Researcher: The target is aminoglycoside 6'-N-acetyltransferase: MATTPEQAPDLVGPRVVLTAIRPEHRDRLREIHRQPDVRRWWQIPDDDWPEVEEPDTVKYTVLEDDQVIGFAQWYCEPDPDYRHAGLDLFLSSGTQGRGLGTEVVRVICAHLIDDHGFHRLVIDPKLANTPAIACYRKVGFKDVGVMREYEKNKEGTWDDGLLMDLLAREFVR

The starting nanobody, numbered sequentially, is: QVQLQESGGGLVQAGGSLRLSCAVSGIIGRPYTVYWYRQAPGKQRELVAIISYSGDTRYADSAKGRFTISRDNTKNTVYLQMDNLKPEDTAVYYCNARPGFGKYWGQGTQVTVSS

Predicted starting complex, target first:
Amino acid sequence: MATTPEQAPDLVGPRVVLTAIRPEHRDRLREIHRQPDVRRWWQIPDDDWPEVEEPDTVKYTVLEDDQVIGFAQWYCEPDPDYRHAGLDLFLSSGTQGRGLGTEVVRVICAHLIDDHGFHRLVIDPKLANTPAIACYRKVGFKDVGVMREYEKNKEGTWDDGLLMDLLAREFVR
Amino acid sequence: QVQLQESGGGLVQAGGSLRLSCAVSGIIGRPYTVYWYRQAPGKQRELVAIISYSGDTRYADSAKGRFTISRDNTKNTVYLQMDNLKPEDTAVYYCNARPGFGKYWGQGTQVTVSS
């Protein structure tokens, strides 16, 4: 089964580089995930994350000045009649307030639109994650709708999600 | 919410067959690709087969020629027909509809192939 090779090309932004997951990234990425400001929005990863290869998915370590600052991925629906890609990311709490999240989203969206020809991208943040939603709106994502009780959190209760999408012609570079 | 429930596992002799089912709920009128995985004791979970909403299929090398994935969208159900089973096919089998980070894993369905 085809998976993304470990040597997927780097995606280079003004301040960040998105590079393939490597074994030496594992401990820092898992440490970042455990930070309170990250953990409150994200599910507990499986023991083989981030290094496990997954179908229809490309994973990146996010670097700033060669330092691991976060994780990003895109996944796709490959059925040609429903083709689209989705994104997920988190950055270390220490990087907040510098616009790096918006930069990462733009870098991935540009890649998906320009290199892979996706006409529609999606993202589904938790509804309560107002800073992430604001970030996605800056890139051109628009609200599609609230997904009520969409995702079970670690406390065993259900969180609402917000489905957002971006058409390639609406992308704010 | 999307829920996927696996069923159809059991104990079978080598060379036998089983048909697994993945019942999908919570996705009404929305296309989805379904992924079958398996995990043997002490091993990593591995992908077995994939079927898109339109019926396009992909198979792991270990499954090609022996396993057939199919779907009935009127029943929101995906099937994994497993023929010529071998002891190495012994595992818990899982289905999922979303690749990548944030997947939920159910209890799966146990397949045990005796020699």
């Amino acid at each position: 089964m085809a998976t993304t090779p470990e040597q997927a090309p780097d995606l280079v932004g003004p301040r960040v580089v998105l590079t393939a997951i490597r074994p030496e990234h594992r401990d820092r990425l898992r440490e970042i995930h455990r930070q309170p400001d990250v953990r409150r929005w994200w599910q507990i990863p499986d023991d083989d994350w981030p290094e496990v290869e997954e179908p229809d998915t490309v994973k990146y370590t996010v670097l700033e000045d060669d330092q691991v600052i976060g994780f990003a991925q895109w996944y796709c629906e490959p059925d040609p009649d429903y083709r689209h890609a989705g994104l997920d990311l988190f950055l270390s709490s220490g990087t907040q307030g510098r616009g790096l999240g918006t930069e990462v989203v733009r870098v991935i969206c540009a890649h998906l639109i320009d290199d892979h020809g996706f006409h529609r991208l999606v993202i589904d943040p938790k509804l309560a994650n107002t800073p992430a939603i604001a970030c996605y709106r800056k890139v051109g994502f628009k609200d599609v709708g609230v997904m009520r009780e969409y995702e079970k959190n670690k406390e065993g209760t259900w969180d609402d999600g917000l489905l957002m999408d971006l058409l390639a012609r609406e992308f704010v570079r | 919410q999307v829920q996927l429930q696996e069923s159809g596992g059991g104990l079978v002799q080598a060379g036998g067959s089983l048909r697994l089912s993945c019942a999908v709920s919570g996705i009404i009128g929305r296309p989805y690709t379904v992924y079958w995985y398996r995990q043997a004791p002490g091993k990593q979970r591995e992908l077995v087969a994939i079927i898109s909403y339109s019926g396009d299929t992909r198979y792991a090398d270990s499954a090609k020629g022996r396993f057939t994935i199919s779907r009935d969208n009127t029943k929101n159900t995906v099937y994994l027909q497993m023929d010529n089973l071998k002891p190495e096919d012994t595992a818990v089998y899982y289905c999922n509809a979303r690749p990548g980070f944030g997947k939920y894993w159910g209890q799966g369905t146990q397949v045990t192939v005796s020699s």

Modeller: Every structure and outcome here is computed, with no measured affinity behind it.

Researcher: What about changing binder arginine 98 to lysine, proline 99 to arginine and phenylalanine 101 to methionine?

Modeller: In CDR3, Arg98 forms salt bridges with target Asp88 and Asp124, Pro99 grazes the surface, and Phe101 rests against target Trp42, Pro45 and Trp49. Predicted affinity is far lower, and no reliable pose emerges. No single mutation can be blamed.

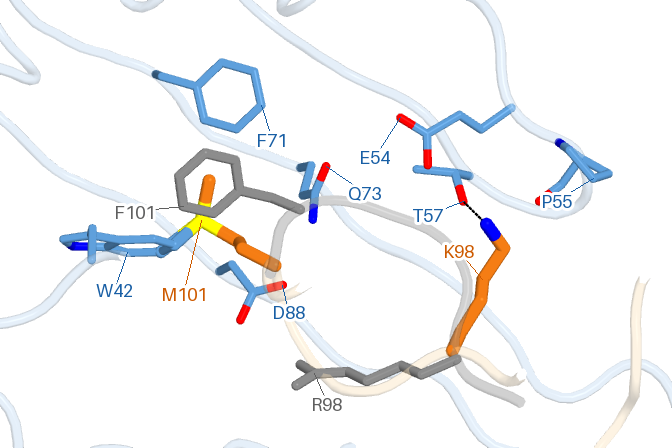
Phenylalanine 101 to methionine and arginine 98 to lysine (old gray, new orange), with target Trp42 and Asp88 (blue). Throughout, dashed lines are the polar contacts of just the one model drawn; the text follows the consensus of the predictions, so the two can differ.

Researcher: And tyrosine 35 to asparagine, in CDR1?

Modeller: Tyr35 lies against target Pro55 and hydrogen-bonds to target Asp56. The mutation is expected to hurt badly, leaving the binder's placement uncertain. Asparagine is probably too small to do both jobs.

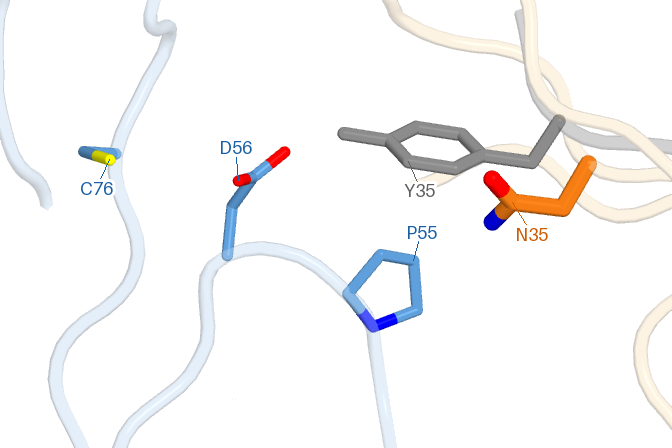
Tyrosine 35 to asparagine, with target Pro55 and Asp56.

Researcher: How about isoleucine 50 to tyrosine, phenylalanine 101 to methionine and tyrosine 104 to phenylalanine?

Modeller: Ile50 in CDR2 touches target Pro55; in CDR3, Phe101 meets the target's tryptophans and Tyr104 its Lys152. This underperforms the running best in silico. In a shifted pose, Tyr50 meets target Pro78, Met101 target Asp124 and Leu163, and Phe104 target Tyr150. Binder Arg58 loses its salt bridge to target Asp56, which may contribute.

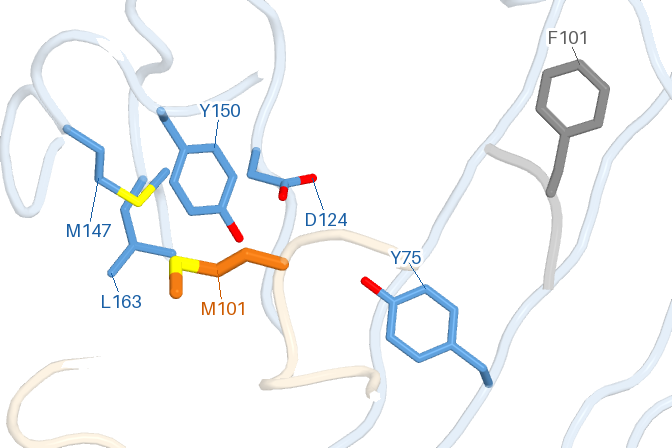
Phenylalanine 101 to methionine, old binder overlaid on the new pose, with target Asp124 and Leu163.

Researcher: Threonine 33 to asparagine, glycine 102 to glutamate and tyrosine 104 to leucine?

Modeller: Thr33 in CDR1 hydrogen-bonds to target Glu77, Gly102 in CDR3 brushes target Gln43, and Tyr104 contacts target Lys152. By the model, this is much less likely to bind, with no dependable pose. Added negative charge may suit this acidic site poorly, though the glutamate is not isolated.

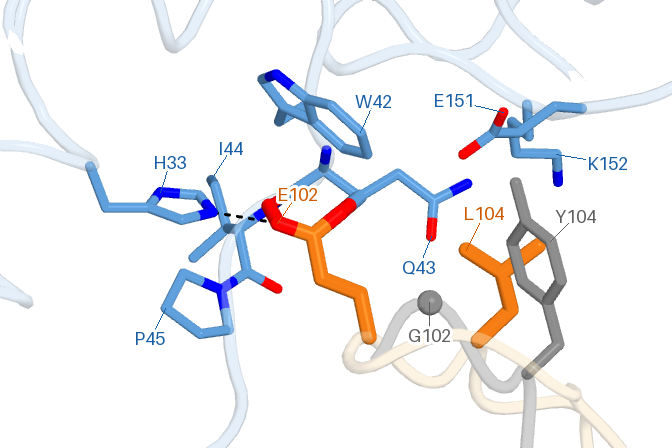
Glycine 102 to glutamate and tyrosine 104 to leucine, with target Gln43 and Lys152.

Researcher: What does tyrosine 35 to lysine do?

Modeller: It replaces the ring and hydroxyl that meet target Pro55 and Asp56. The predicted effect is strongly negative. Lys35 pairs with target Glu54, but the binder moves, losing hydrogen bonds to target Glu77 and Asp79. The new salt bridge and new N-terminal contacts apparently cannot compensate.

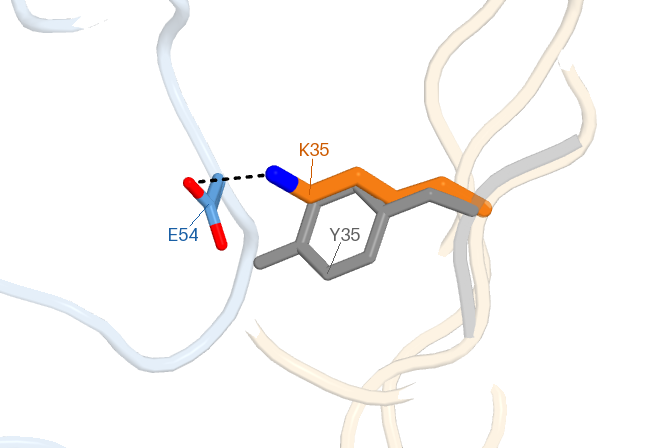
Tyrosine 35 to lysine, old binder overlaid on the new pose, with target Glu54.

Researcher: And arginine 58 to isoleucine, in CDR2?

Modeller: Arg58 makes the salt bridge to target Asp56. Predicted affinity is much lower, without a trustworthy pose, plausibly because a hydrophobic side chain cannot replace that charge pairing.

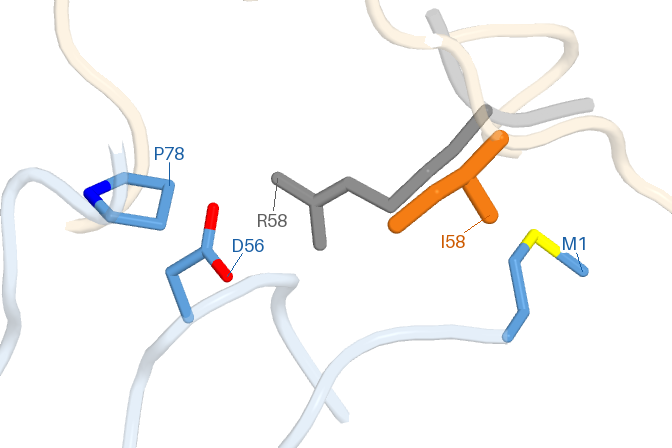
Arginine 58 to isoleucine, with target Asp56 and Pro78.

Researcher: What about tyrosine 53 to glutamine, serine 54 to lysine and arginine 58 to histidine?

Modeller: Within CDR2, Tyr53 leans on target Tyr82, Ser54 hydrogen-bonds to target Asp79, and Arg58 pairs with target Asp56. This trial underperforms severely in silico and yields no convincing pose. Disturbing these contacts together may remove too much support.

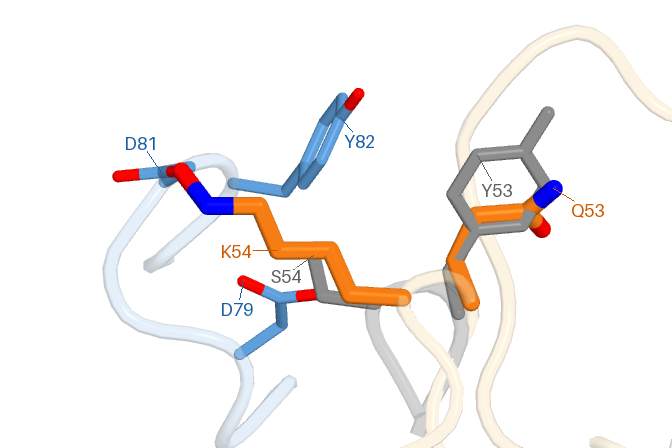
Serine 54 to lysine and tyrosine 53 to glutamine, with target Asp79 and Tyr82.

Researcher: Arginine 58 to alanine?

Modeller: This trims away the side chain that reaches target Asp56. It is expected to hurt greatly, and the pose is unresolved. Since alanine and isoleucine fare alike, the missing salt bridge is the likely cause.

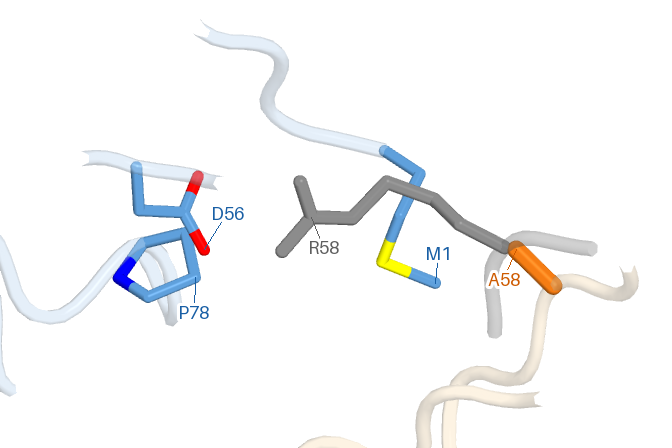
Arginine 58 to alanine, with target Asp56 and Pro78.

Researcher: Tyrosine 35 to histidine, proline 99 to asparagine and glycine 102 to tyrosine?

Modeller: Tyr35 engages target Pro55 and Asp56, while the two CDR3 residues only skim the target. The model makes binding far less likely and settles on no clear pose. That fits a need for Tyr35, though replacing proline and glycine could also reshape CDR3.

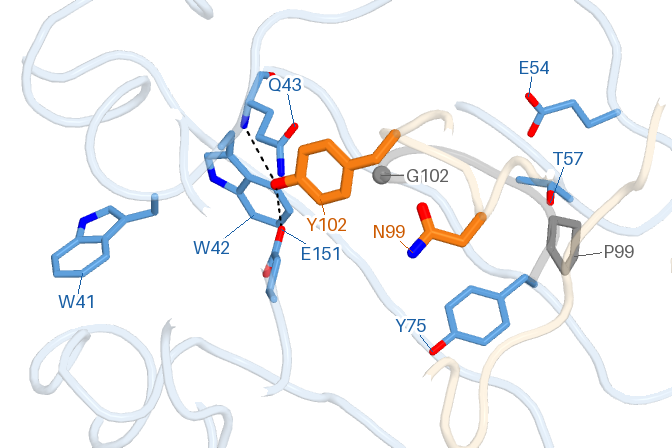
Glycine 102 to tyrosine and proline 99 to asparagine, with target Gln43 and Tyr75.

Researcher: How does phenylalanine 101 to methionine fare alone?

Modeller: Phe101 contacts target Trp42, Pro45 and Trp49, with a backbone hydrogen bond to target Gln73. Predicted affinity is about unchanged, so the starting design remains the running best. Met101 keeps the Trp49 contact and that bond, suggesting another hydrophobic side chain can serve. The earlier losses involving it probably reflect the accompanying mutations or their combination.

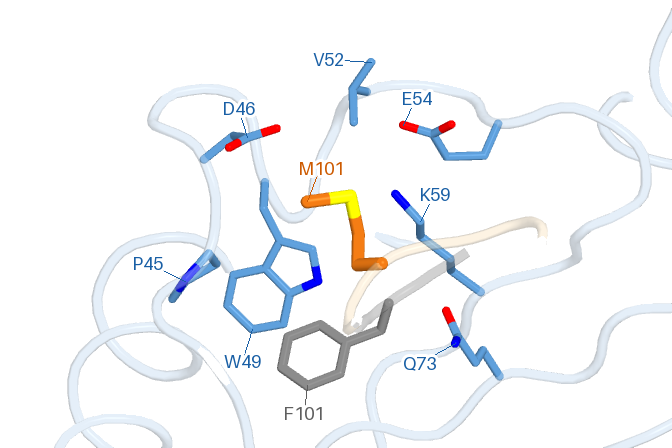
Phenylalanine 101 to methionine, with target Trp49 and Gln73.

Researcher: Serine 52 to asparagine, proline 99 to leucine and lysine 103 to asparagine?

Modeller: Ser52 in CDR2 hydrogen-bonds to target Asp79; in CDR3, Pro99 makes glancing contacts and Lys103 forms a salt bridge with target Glu54. The predicted effect is large and negative. The pose moves: Asn52 touches Asp79 without the hydrogen bond, Leu99 has no stable partner, and Asn103 hardly reaches Glu54. Binder Trp105 also loses its bond to target Asp46. Together, these lost polar contacts may explain the drop.

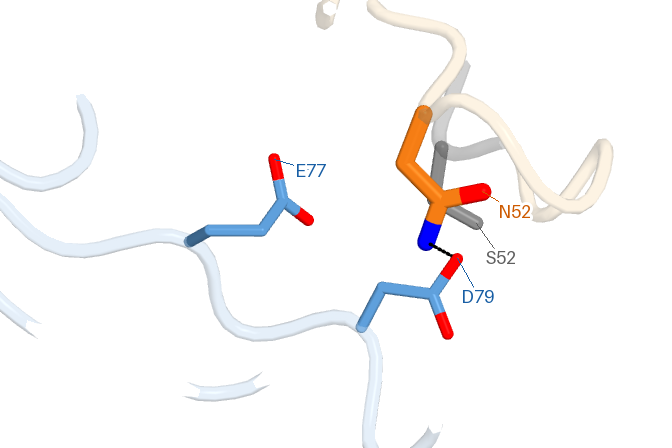
Serine 52 to asparagine, with target Glu77 and Asp79.

Researcher: And proline 31 to glycine, in CDR1?

Modeller: Pro31 sits against target Tyr82. The variant outperforms in silico and becomes the running best. Gly31 only brushes target Glu77 and Tyr82; binder Tyr37 gains a hydrogen bond to target Glu54, while binder Ser52 lets go of target Asp79. These contacts do not clearly explain the gain; perhaps glycine relaxes the loop.

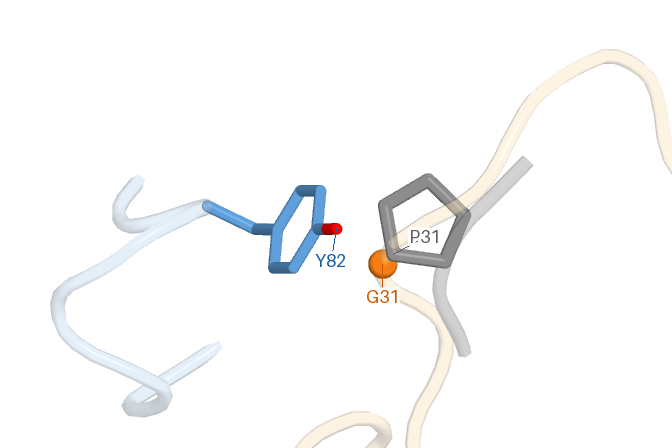
Proline 31 to glycine, with target Tyr82.

Researcher: On that background, what about binder threonine 33 to serine, aspartate 56 to isoleucine and glycine 102 to histidine?

Modeller: Thr33 bonds to target Glu77, the binder's own Asp56 in CDR2 has no lasting contact, and Gly102 grazes target Gln43. Predicted affinity is higher, so all three join the running best. Ser33 keeps the Glu77 bonds, Ile56 skims target Asp79 and Pro80, and His102 skims target Glu151. Binder Ser52 regains Asp79, though Tyr37 loses its new bond. Removing a negative charge near Asp79 may help, but no mutation can be credited separately.

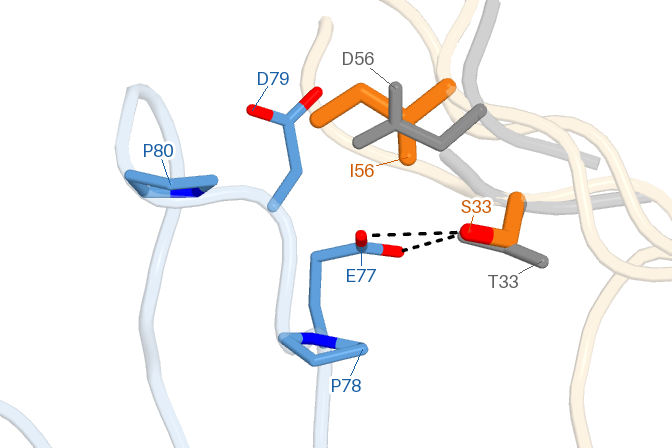
Binder threonine 33 to serine and aspartate 56 to isoleucine, with target Glu77, Asp79 and Pro80.

Researcher: Glycine 31 to proline, serine 52 to glycine and phenylalanine 101 to tyrosine?

Modeller: Gly31 lightly touches target Tyr82, Ser52 bonds to target Asp79, and Phe101 lies against target Trp42, Pro45 and Trp49. By the model, this is less likely to bind than the running best. Pro31 rests on Tyr82 again, Gly52 scarcely reaches Asp79, and Tyr101 retains only Trp42. Binder Arg45 also loses its salt bridge to target Asp46. The losses probably outweigh the added contacts.

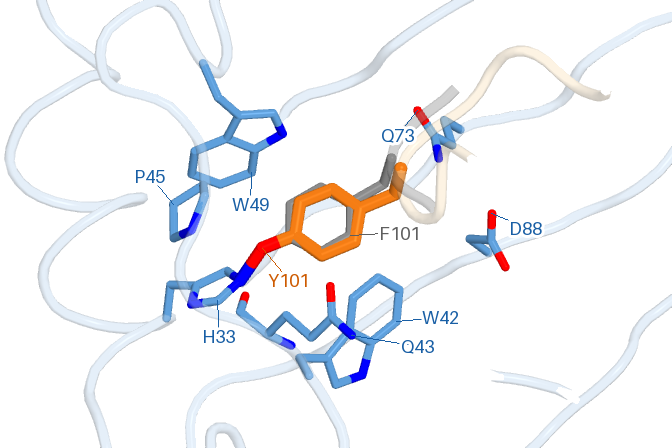
Phenylalanine 101 to tyrosine, with target Trp42, Pro45 and Trp49.

Researcher: And phenylalanine 101 to tyrosine alone?

Modeller: Phe101 starts on that same hydrophobic patch. The predicted effect is roughly neutral, and the running best stands. Tyr101 instead contacts target Asp124, including a backbone hydrogen bond, which may offset leaving the patch. The previous loss therefore likely involves the other mutations.

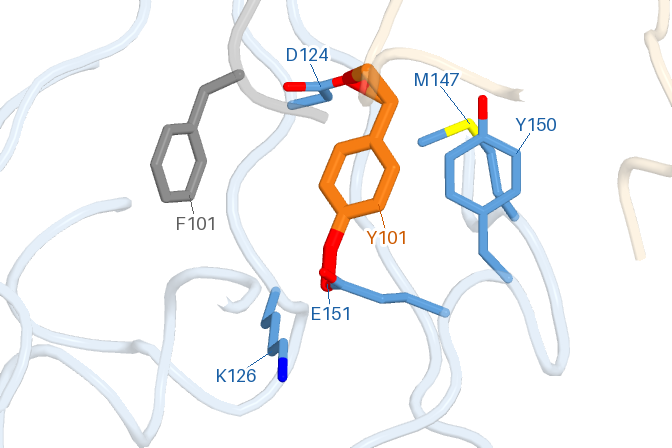
Phenylalanine 101 to tyrosine, old binder overlaid on the new pose, with target Asp124.

Researcher: Which design is best overall?

Modeller: The one carrying Gly31, Ser33, Ile56 and His102: QVQLQESGGGLVQAGGSLRLSCAVSGIIGRGYSVYWYRQAPGKQRELVAIISYSGITRYADSAKGRFTISRDNTKNTVYLQMDNLKPEDTAVYYCNARPGFHKYWGQGTQVTVSS

Its predicted affinity is far higher than the starting design's, with moderate confidence in the modelled interface.

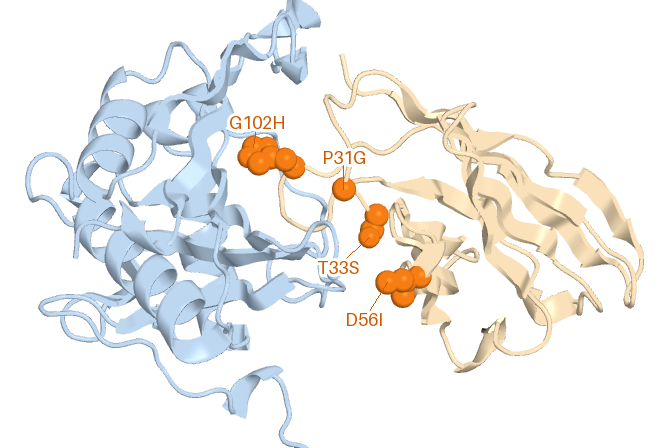
The final complex, target pale blue and binder pale orange, with side chains that differ from the start as orange spheres.

Researcher: What does this target want from a binder?

Modeller: The predictions favor well-placed positive charges and hydroxyls facing its acidic residues. Single mutations most clearly support Tyr35 on target Pro55 and Asp56, and Arg58 paired with that aspartate. The modelled interface also pairs binder Arg45, Arg98 and Lys103 with target carboxylates, Ser33 with target Glu77, and Ser52 and Ser54 with target Asp79. Tyr53 covers target Tyr82, and Phe101 the tryptophan patch, although position 101 tolerates methionine or tyrosine.

They also favor glycine at 31, and Ser33, Ile56 and His102 as a set. They argue against replacing Tyr35 or Arg58, or sacrificing several polar contacts at once.